**Nanobody variants against a nicotinate-nucleotide adenylyltransferase**

Target sequence: MSIARLGIFGGTFDPPHIGHLLMAEVARETLMLDRVLFIPAAIPPHKAEIAITSGEERAEMVARAIAPYPAFSLSRCELARDGVSYTIDTLREVREQKEYGGARLYLLLGADMLAQFAAWKEAAAIARDATLLAAPREGFELTRLIARVREQIPNADIAPLPMPPLDVSATWLRSRIKEGRRVEWLLPASVLEYVGERGLYR
Starting nanobody sequence: QVQLQESGGGLVQAGGSLRLSCAASGYVSRFDVMGWYRQAPGKEREFVAAIDSVLNPYYADSVKGRFTISRDNAKNTVYLQMNSLKPEDTAVYYCAAWYEDDKDVDYWGQGTQVTVSS

Computed backbone of the complex, before any changes:
Amino acid sequence: MSIARLGIFGGTFDPPHIGHLLMAEVARETLMLDRVLFIPAAIPPHKAEIAITSGEERAEMVARAIAPYPAFSLSRCELARDGVSYTIDTLREVREQKEYGGARLYLLLGADMLAQFAAWKEAAAIARDATLLAAPREGFELTRLIARVREQIPNADIAPLPMPPLDVSATWLRSRIKEGRRVEWLLPASVLEYVGERGLYR
Amino acid sequence: QVQLQESGGGLVQAGGSLRLSCAASGYVSRFDVMGWYRQAPGKEREFVAAIDSVLNPYYADSVKGRFTISRDNAKNTVYLQMNSLKPEDTAVYYCAAWYEDDKDVDYWGQGTQVTVSS
Repeated sequence: MSIARLGIFGGTFDPPHIGHLLMAEVARETLMLDRVLFIPAAIPPHKAEIAITSGEERAEMVARAIAPYPAFSLSRCELARDGVSYTIDTLREVREQKEYGGARLYLLLGADMLAQFAAWKEAAAIARDATLLAAPREGFELTRLIARVREQIPNADIAPLPMPPLDVSATWLRSRIKEGRRVEWLLPASVLEYVGERGLYR
Repeated sequence: QVQLQESGGGLVQAGGSLRLSCAASGYVSRFDVMGWYRQAPGKEREFVAAIDSVLNPYYADSVKGRFTISRDNAKNTVYLQMNSLKPEDTAVYYCAAWYEDDKDVDYWGQGTQVTVSS
């Protein structure tokens, strides 16, 4: 059976946490997505010196996080690419796969990422090929932000996700783990087990 | 429009010190990372230092022990204290800022010249 409605969820996932899972599930239920594709980002050259977790370690954490949810799948396509991995290239690669070639695409973004969307490589082409699904974030008034993006990219199809802002920061999570503080409520137990096994964030 | 504004560059004798500042303005939430890159003539832009929003610093090996990065989250401002400057530190210094999940650096400053004479 081919996929008709596909969510595209890019991110660092260092680690994946309840904010990521909630955003994916709200998108899935709201837009009746057949699948949400979790796509761990490659480390771009300008950020290489501060990278602390390998692409494969982040992919393994995502695999563990999404294992209970048949509608969620992991894609390593960005990790397999050399250099900066642009979202337009990811959408084109997804389109080339037989399973997804005919799907309607839905790009999941936090409000912080949506604020930068007009500056993305070939942003107008992305907006023609995908509906943008915007999750609220603290510091952004989402209705005003969407209006501003539409002024920059006319005819962009943008919908807010119906959820409260859940600003679980991966940076804050990593800091709590480094300090030996409890985080069990904030990420799946399987991910936390992996973090412990690999000695991550210490 | 978001803008990063550097200040504090200039001419200094070898062994001297400079302090760079970079303030973000515009409609922007707190960045996940702020930092400094530099570019000498004929070379590619290279990493110098970065600091995340919970104040963990990162340094290039060439500046470790001589440079100290800090930030003020309330002012959305990053600082670079540069001590024991060497002629090879001569470059245009660029402020950079980004959100963790974005594909690349989100914003670059215009750059400020640092020149270290012997």

The target was the probable nicotinate-nucleotide adenylyltransferase of Ferroacidibacillus organovorans, an enzyme family that works in NAD biosynthesis. The binder was a nanobody (VHH) of 118 residues. Numbering is sequential along each chain as shown. The structures and the effects on binding described here were all computed with a prediction model; none was measured.

The modelled site on the target combined a loop at G11 to D14, a loop at H46 and K47 beside the helix residues E49 and I50, a helix running from D112 to A119, the F140 and E141 loop, and a helical stretch from A170 to S175. In the starting design, CDR3 of the binder did most of the work. Its W98 lay against K47 and I50, E100 formed a salt bridge with R174 but sat near the like-charged D14, D101 hydrogen-bonded to T12, and K103 paired with E78. From CDR1, Y27 lay against F140 and V33 touched I50. Each variant below was built on the running best of the moment.

1. The first variant carried four binder mutations: Y to Q at position 27, E to K at position 100, D to F at position 101 and D to L at position 102. It was predicted to leave binding about where it was, so the starting design remained the running best. The binder's pose shifted. Q27 lost F140 and the hydrogen bond to the E141 backbone, and K100 gave up the salt bridge with R174. F101 exchanged its hydrogen bonds to T12 for contacts with T12, K47, I50 and A51, while L102 still met M113. New hydrophobic contact probably offset the lost polar bonds, but no single mutation can be credited.

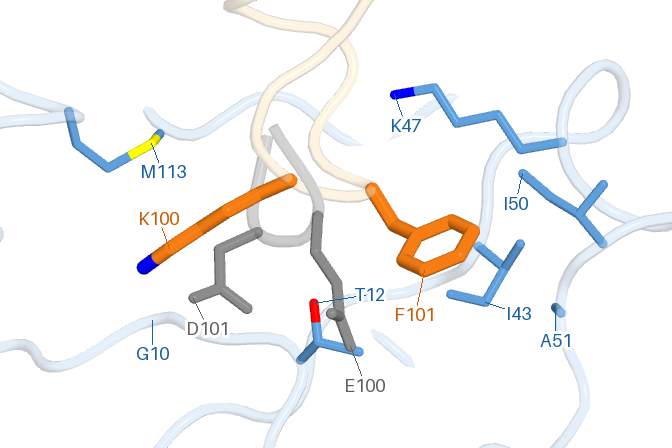
Mutations D to F at position 101 and E to K at position 100 near target residues T12, K47, I50 and M113, with the old binder laid onto the new pose; old side chains are gray, new ones orange and target residues blue. Each close-up shows one of several predicted models, with close polar atoms joined by dashes; only those that persist from model to model count as bonds in the text.

2. V to A at position 54, in CDR2, made almost no difference in the prediction, and the running best was unchanged. V54 had rested against T171 and S175 of the target; the smaller A54 only grazed them. N56 of the binder gained a hydrogen bond to K178. The small hydrophobic contact lost here probably contributed little.

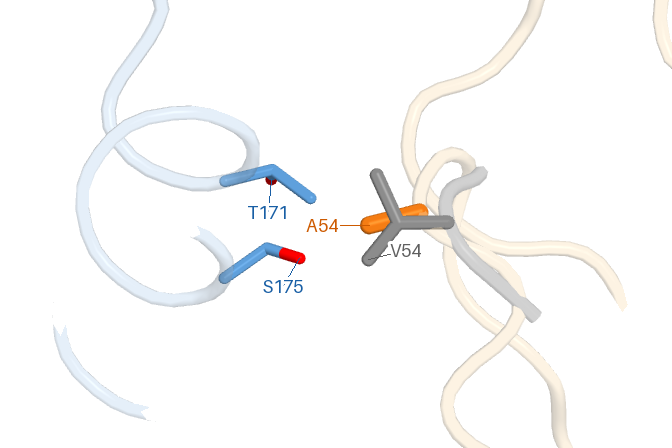
Mutation V to A at position 54, beside target residues T171 and S175.

3. Y to W at position 107, late in CDR3, came out level with the running best and was not carried forward. Y107 had both touched Q116 and hydrogen-bonded to it. W107 kept the contact but not the bond, and V54 lost its contact with S175. The larger aromatic surface may have made up for the missing hydrogen bond.

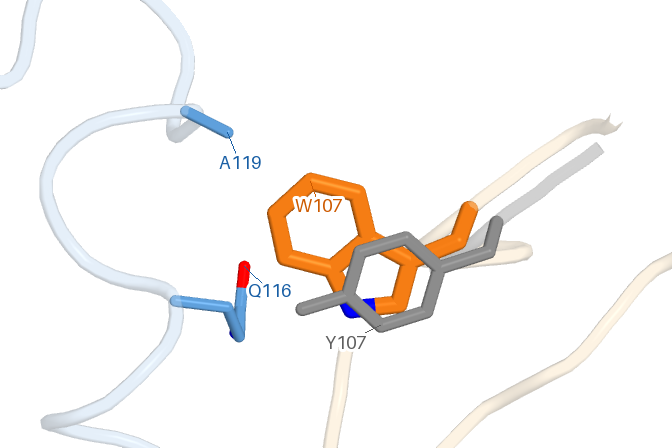
Mutation Y to W at position 107, near target residues Q116 and A119.

4. V to Y at position 33, in CDR1, was predicted to stabilize the complex, and it became the running best. V33 had touched only I50. Y33 reached I50 and T171 and hydrogen-bonded to R174. Nearby, E100 gained a backbone hydrogen bond to K47 but lost its bond to T171, and Y27 lost its bond to the E141 backbone. The likely benefit is that tyrosine offers both an aromatic face and a polar group where valine offers neither.

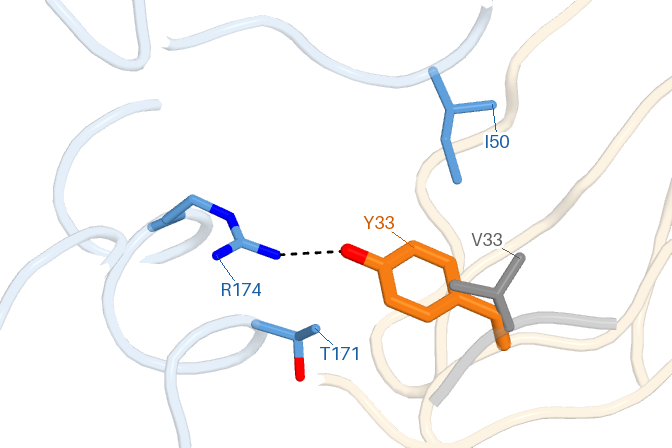
Mutation V to Y at position 33, near target residues I50, T171 and R174.

5. This variant combined S to L at position 53, V to L at position 54, D to V at position 101 and D to T at position 106. It was predicted to destabilize the complex strongly and was dropped. L53 lost the hydrogen bond that S53 had made to T171, while L54 still met T171 and W172. V101 kept M113 but lost both hydrogen bonds to T12. T106 gained one to H46. A valine side chain cannot replace aspartate's hydrogen bonds, which may be part of the cost, though the four changes cannot be separated.

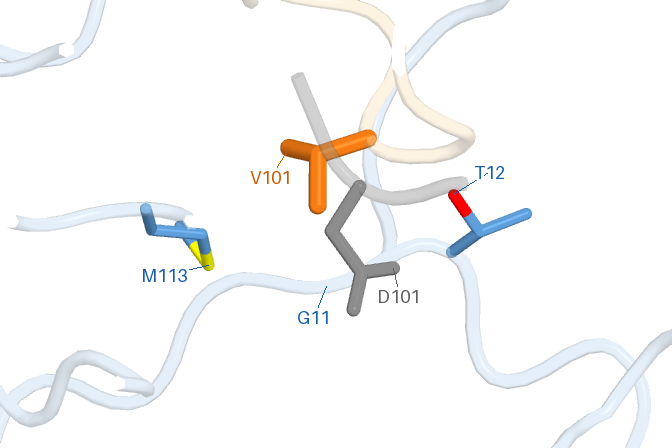
Mutation D to V at position 101, near target residues G11, T12 and M113.

6. D to L at position 52, W to Y at position 98, D to T at position 101 and K to H at position 103 were introduced together. The variant fell far behind in the prediction, and the running best stood. Before the change, D52 touched T171, W98 lay against H46 and I50, D101 bonded to T12, and K103 paired with E78. Afterwards the model could not place the binder reliably, so the new contacts cannot be read and the loss cannot be assigned to any one position.

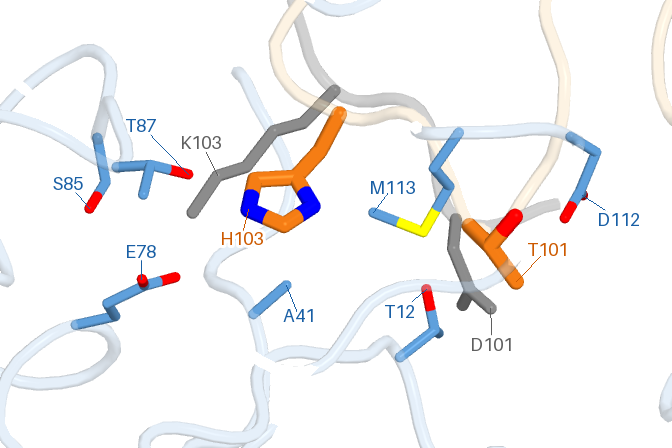
Mutations K to H at position 103 and D to T at position 101, near target residues T12, E78, D112 and M113.

7. D to R at position 104 brought no real change in predicted binding, so the running best was kept. D104 had no lasting contact with the target at this stage. R104 formed a salt bridge with E78 and lay against Y86, while the E100 backbone lost its hydrogen bond to K47. Since K103 already paired with E78, a second positive charge there probably added little.

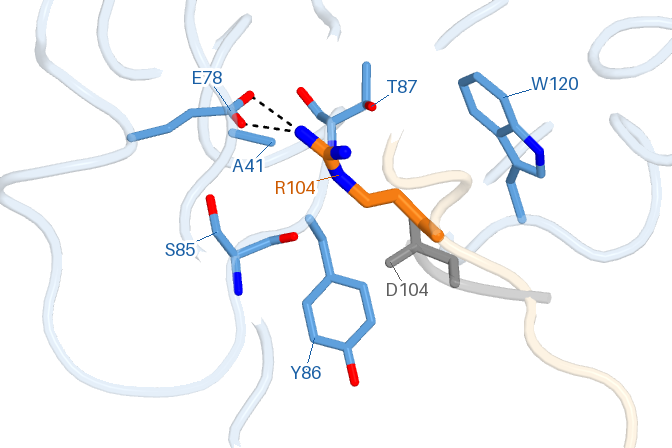
Mutation D to R at position 104, near target residues E78, Y86 and W120.

8. With D to Y at position 32, in CDR1, the variant came out behind in the prediction and was set aside. D32 had only brushed T171, and Y32 did no more than brush T171 and D112. Elsewhere, D101 lost its contact with M113, and E100 exchanged its backbone bond to K47 for a side-chain bond to the T171 backbone. The added aromatic bulk found no firm partner, but the contacts do not fully explain the drop.

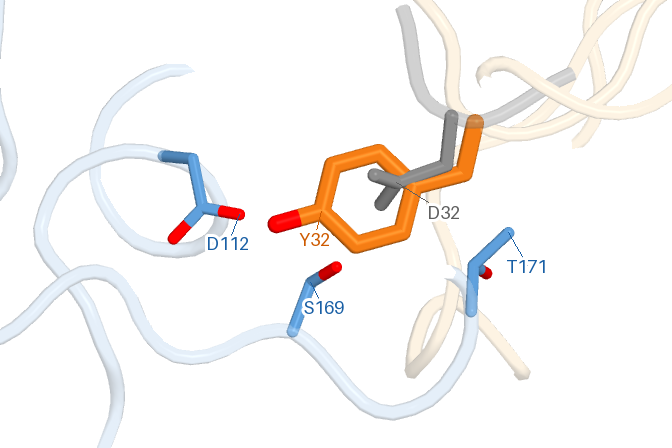
Mutation D to Y at position 32, near target residues D112, S169 and T171.

9. Y to D at position 33 was predicted to stabilize the complex further, and D33 replaced Y33 in the running best. At the position itself, contacts were lost: D33 touched I50 but no longer T171 or R174. Y27, however, now lay against A115 and F140, and its backbone hydrogen-bonded to Q116. The gain may therefore come from the resettled Y27 rather than from D33 directly.

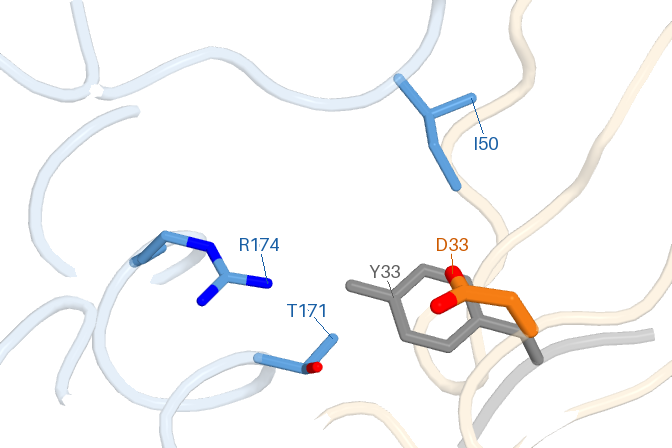
Mutation Y to D at position 33, near target residues I50, T171 and R174.

10. D to E at position 101 was predicted to destabilize the complex severely, and D101 was retained. Yet E101 still touched G11, kept its hydrogen bonds to T12 and added a contact with M113. The charge was the same and only the length differed, so the longer side chain may fit this spot poorly. The listed contacts do not show the penalty.

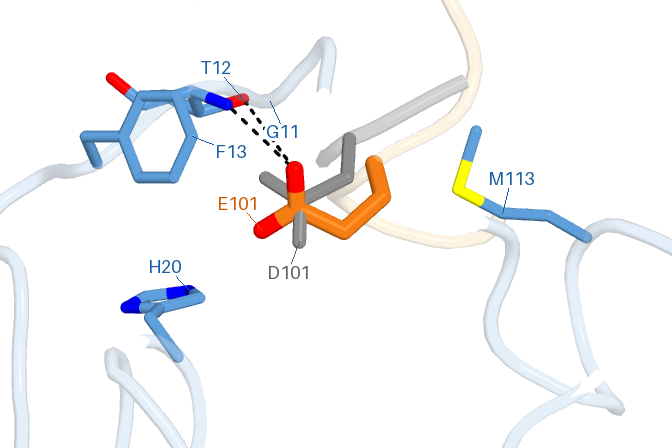
Mutation D to E at position 101, near target residues G11, T12, H20 and M113.

11. Y to K at position 27, D to S at position 33, Y to F at position 58 and Y to G at position 107 were tested together. The variant came out far behind, and none of them was kept. Y27 had lain against A115, F140, L145 and R148; K27 touched nothing. S33 lost I50, F58 kept it, and G107 lost the hydrogen bond to Q116. D102 also lost W120. Lysine near the positively charged R148 is an unfavorable match and may have contributed, but the mutations were not separated.

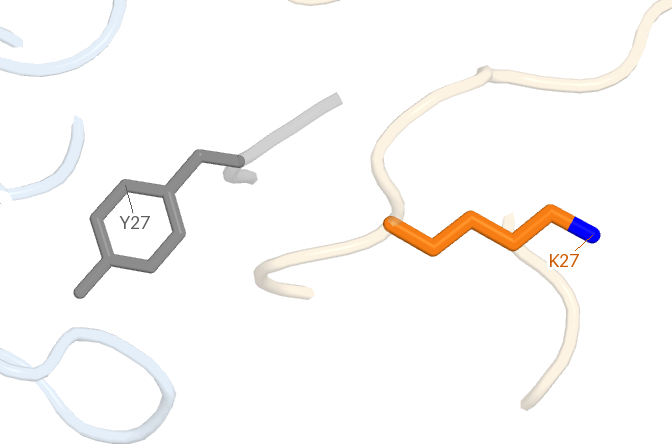
Mutation Y to K at position 27, with the old binder laid onto the new pose and no target residue close enough to be drawn.

12. This variant returned D to Y at position 33 and added D to N at position 102, V to Y at position 105 and Y to S at position 107. It came out ahead in the prediction, and all four mutations entered the running best. Y33 again hydrogen-bonded to R174 and kept I50. N102 held M113 and W120 and added a hydrogen bond to Q116. Y105 lay against Q116 and A119, and S107 preserved the bond to Q116. Y27 regained its bond to the E141 backbone but lost A115. The extra polar pairing around Q116 may have helped, though the credit is shared.

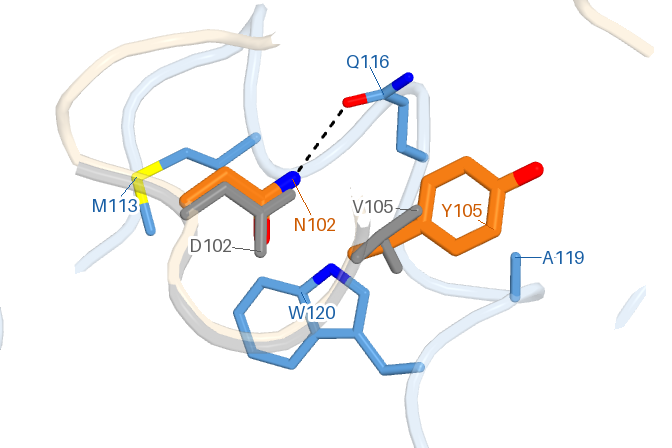
Mutations D to N at position 102 and V to Y at position 105, near target residues M113, Q116, A119 and W120.

13. N to F at position 102 was predicted to destabilize the complex, so N102 stayed. F102 still met M113 and Q116, and its backbone bonded to K47, but the side-chain hydrogen bonds to Q116 and W120 were gone. D101 also lost one of its bonds to T12. Phenylalanine cannot supply the side-chain hydrogen bonds that asparagine made, which probably explains much of the loss.

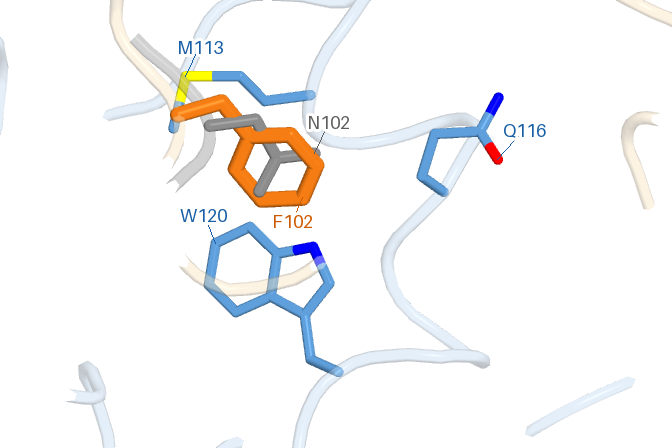
Mutation N to F at position 102, near target residues M113, Q116 and W120.

14. N to D at position 56, D to Q at position 101, N to D at position 102 and Y to Q at position 105 formed the next variant. It came out behind, and the running best did not change. D56 gained a salt bridge with K178. Q101 exchanged its bonds to T12 for one to H20, D102 lost Q116 and W120, and Q105 kept only A119. The new charge pair apparently did not repay the combined losses, whose shares are unknown.

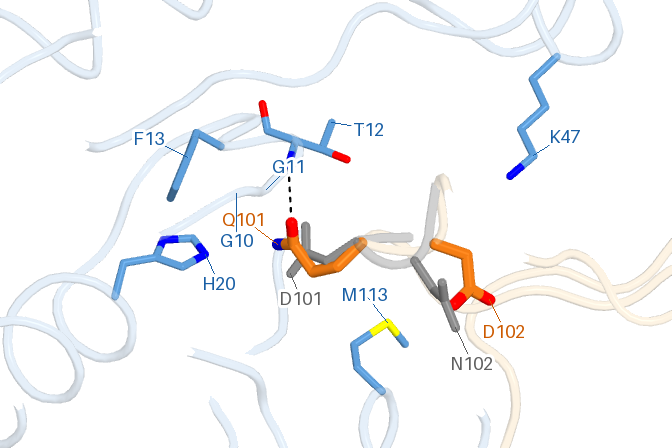
Mutations D to Q at position 101 and N to D at position 102, near target residues G11, T12, H20, K47 and M113.

15. K to Q at position 103 was predicted to be neutral, and K103 stayed in the running best. K103 had paired with E78, hydrogen-bonded to T87 and touched A41, S85 and Y86. Q103 kept A41 and bonded to K47 instead. The salt bridge with E78 therefore seems to add little net stability in the model, perhaps because the new hydrogen bond compensates.

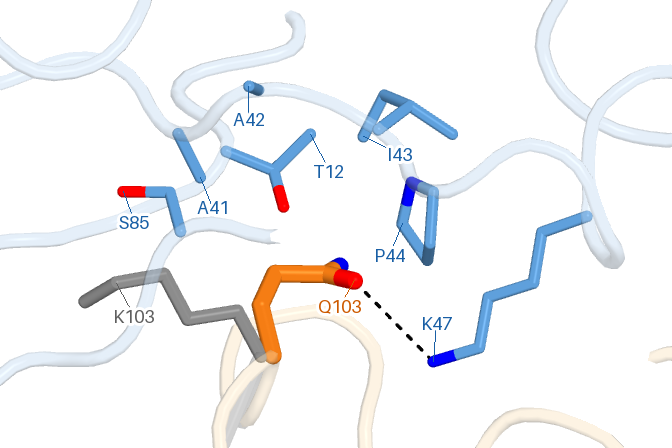
Mutation K to Q at position 103, near target residues A41, K47 and S85.

16. Y to H at position 27, A to V at position 50, S to P at position 53 and D to Y at position 106 were combined. The variant was predicted to be less stable than the running best and was not adopted. H27 lost F140, L145 and the E141 backbone, keeping only a marginal contact with R148. V50 gained I50 and P53 gained T171. Y106 touched H46 and K47 but, being uncharged, could not keep the salt bridge that D106 had made with K47. That loss and the one at position 27 are both plausible causes.

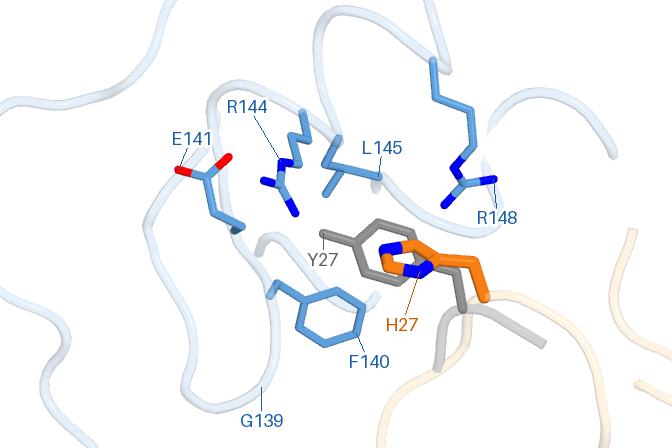
Mutation Y to H at position 27, near target residues F140, E141, L145 and R148.

17. Y to E at position 27, S to F at position 29, S to T at position 53 and Y to H at position 105 gave a variant that matched the running best without passing it, so it was not carried forward. E27 lost F140 and L145 but formed a salt bridge with R148. F29 spread over E138, G139 and F140. T53 behaved like S53, and H105 kept Q116 and A119. Opposite charge at R148 and added aromatic contact at F140 may have balanced what Y27 had provided.

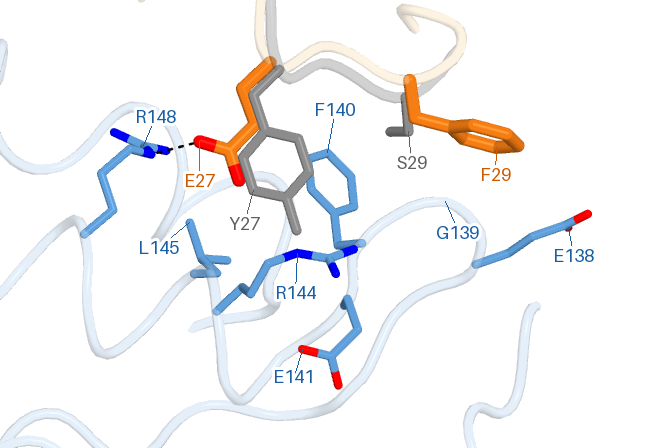
Mutations Y to E at position 27 and S to F at position 29, near target residues E138, F140, L145 and R148.

The overall best was the variant of paragraph 12. It differs from the starting design by V to Y at position 33, D to N at position 102, V to Y at position 105 and Y to S at position 107, and it was predicted to bind far better than the start, with a confidently modelled interface.

Final nanobody sequence: QVQLQESGGGLVQAGGSLRLSCAASGYVSRFDYMGWYRQAPGKEREFVAAIDSVLNPYYADSVKGRFTISRDNAKNTVYLQMNSLKPEDTAVYYCAAWYEDNKDYDSWGQGTQVTVSS

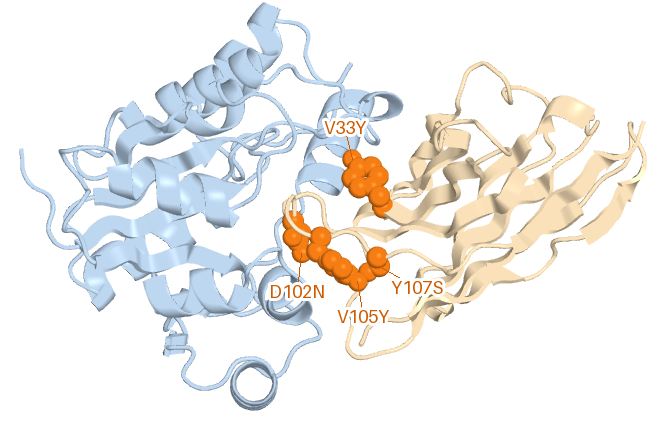
The whole final complex, with the target in pale blue, the binder in pale orange and the side chains that differ from the start as orange spheres.

What this target wants from a binder, as far as the predictions go, is a CDR3 rich in polar and acidic groups, framed by aromatic residues. Position 101 favors aspartate, which bonds to T12: glutamate alone was strongly unfavorable, and valine, threonine and glutamine all appeared in losing combinations. Phenylalanine was tolerated there only in a shifted pose with other changes. Position 102 favors a side chain that can hydrogen-bond to Q116 and W120; asparagine did this, and phenylalanine alone was worse.

At position 33, tyrosine improved on valine by reaching I50 and R174. Aspartate then improved on that tyrosine, and tyrosine returned only alongside other mutations, so the preference is not settled. Position 27 favors tyrosine against F140, L145 and R148. Glutamate may substitute when F29 is present, while lysine and histidine appeared only in losing groups. Aspartate at position 106 can pair with K47, and E100 with R174, though neither was tested alone.

Positions 54, 103, 104 and 107 tolerated the single changes tried, so they offer room for other aims. The predictions advise against lengthening D101, placing a hydrophobic side chain at 102, or putting tyrosine at 32. They also show that a new salt bridge, such as R104 with E78, does not by itself improve the complex.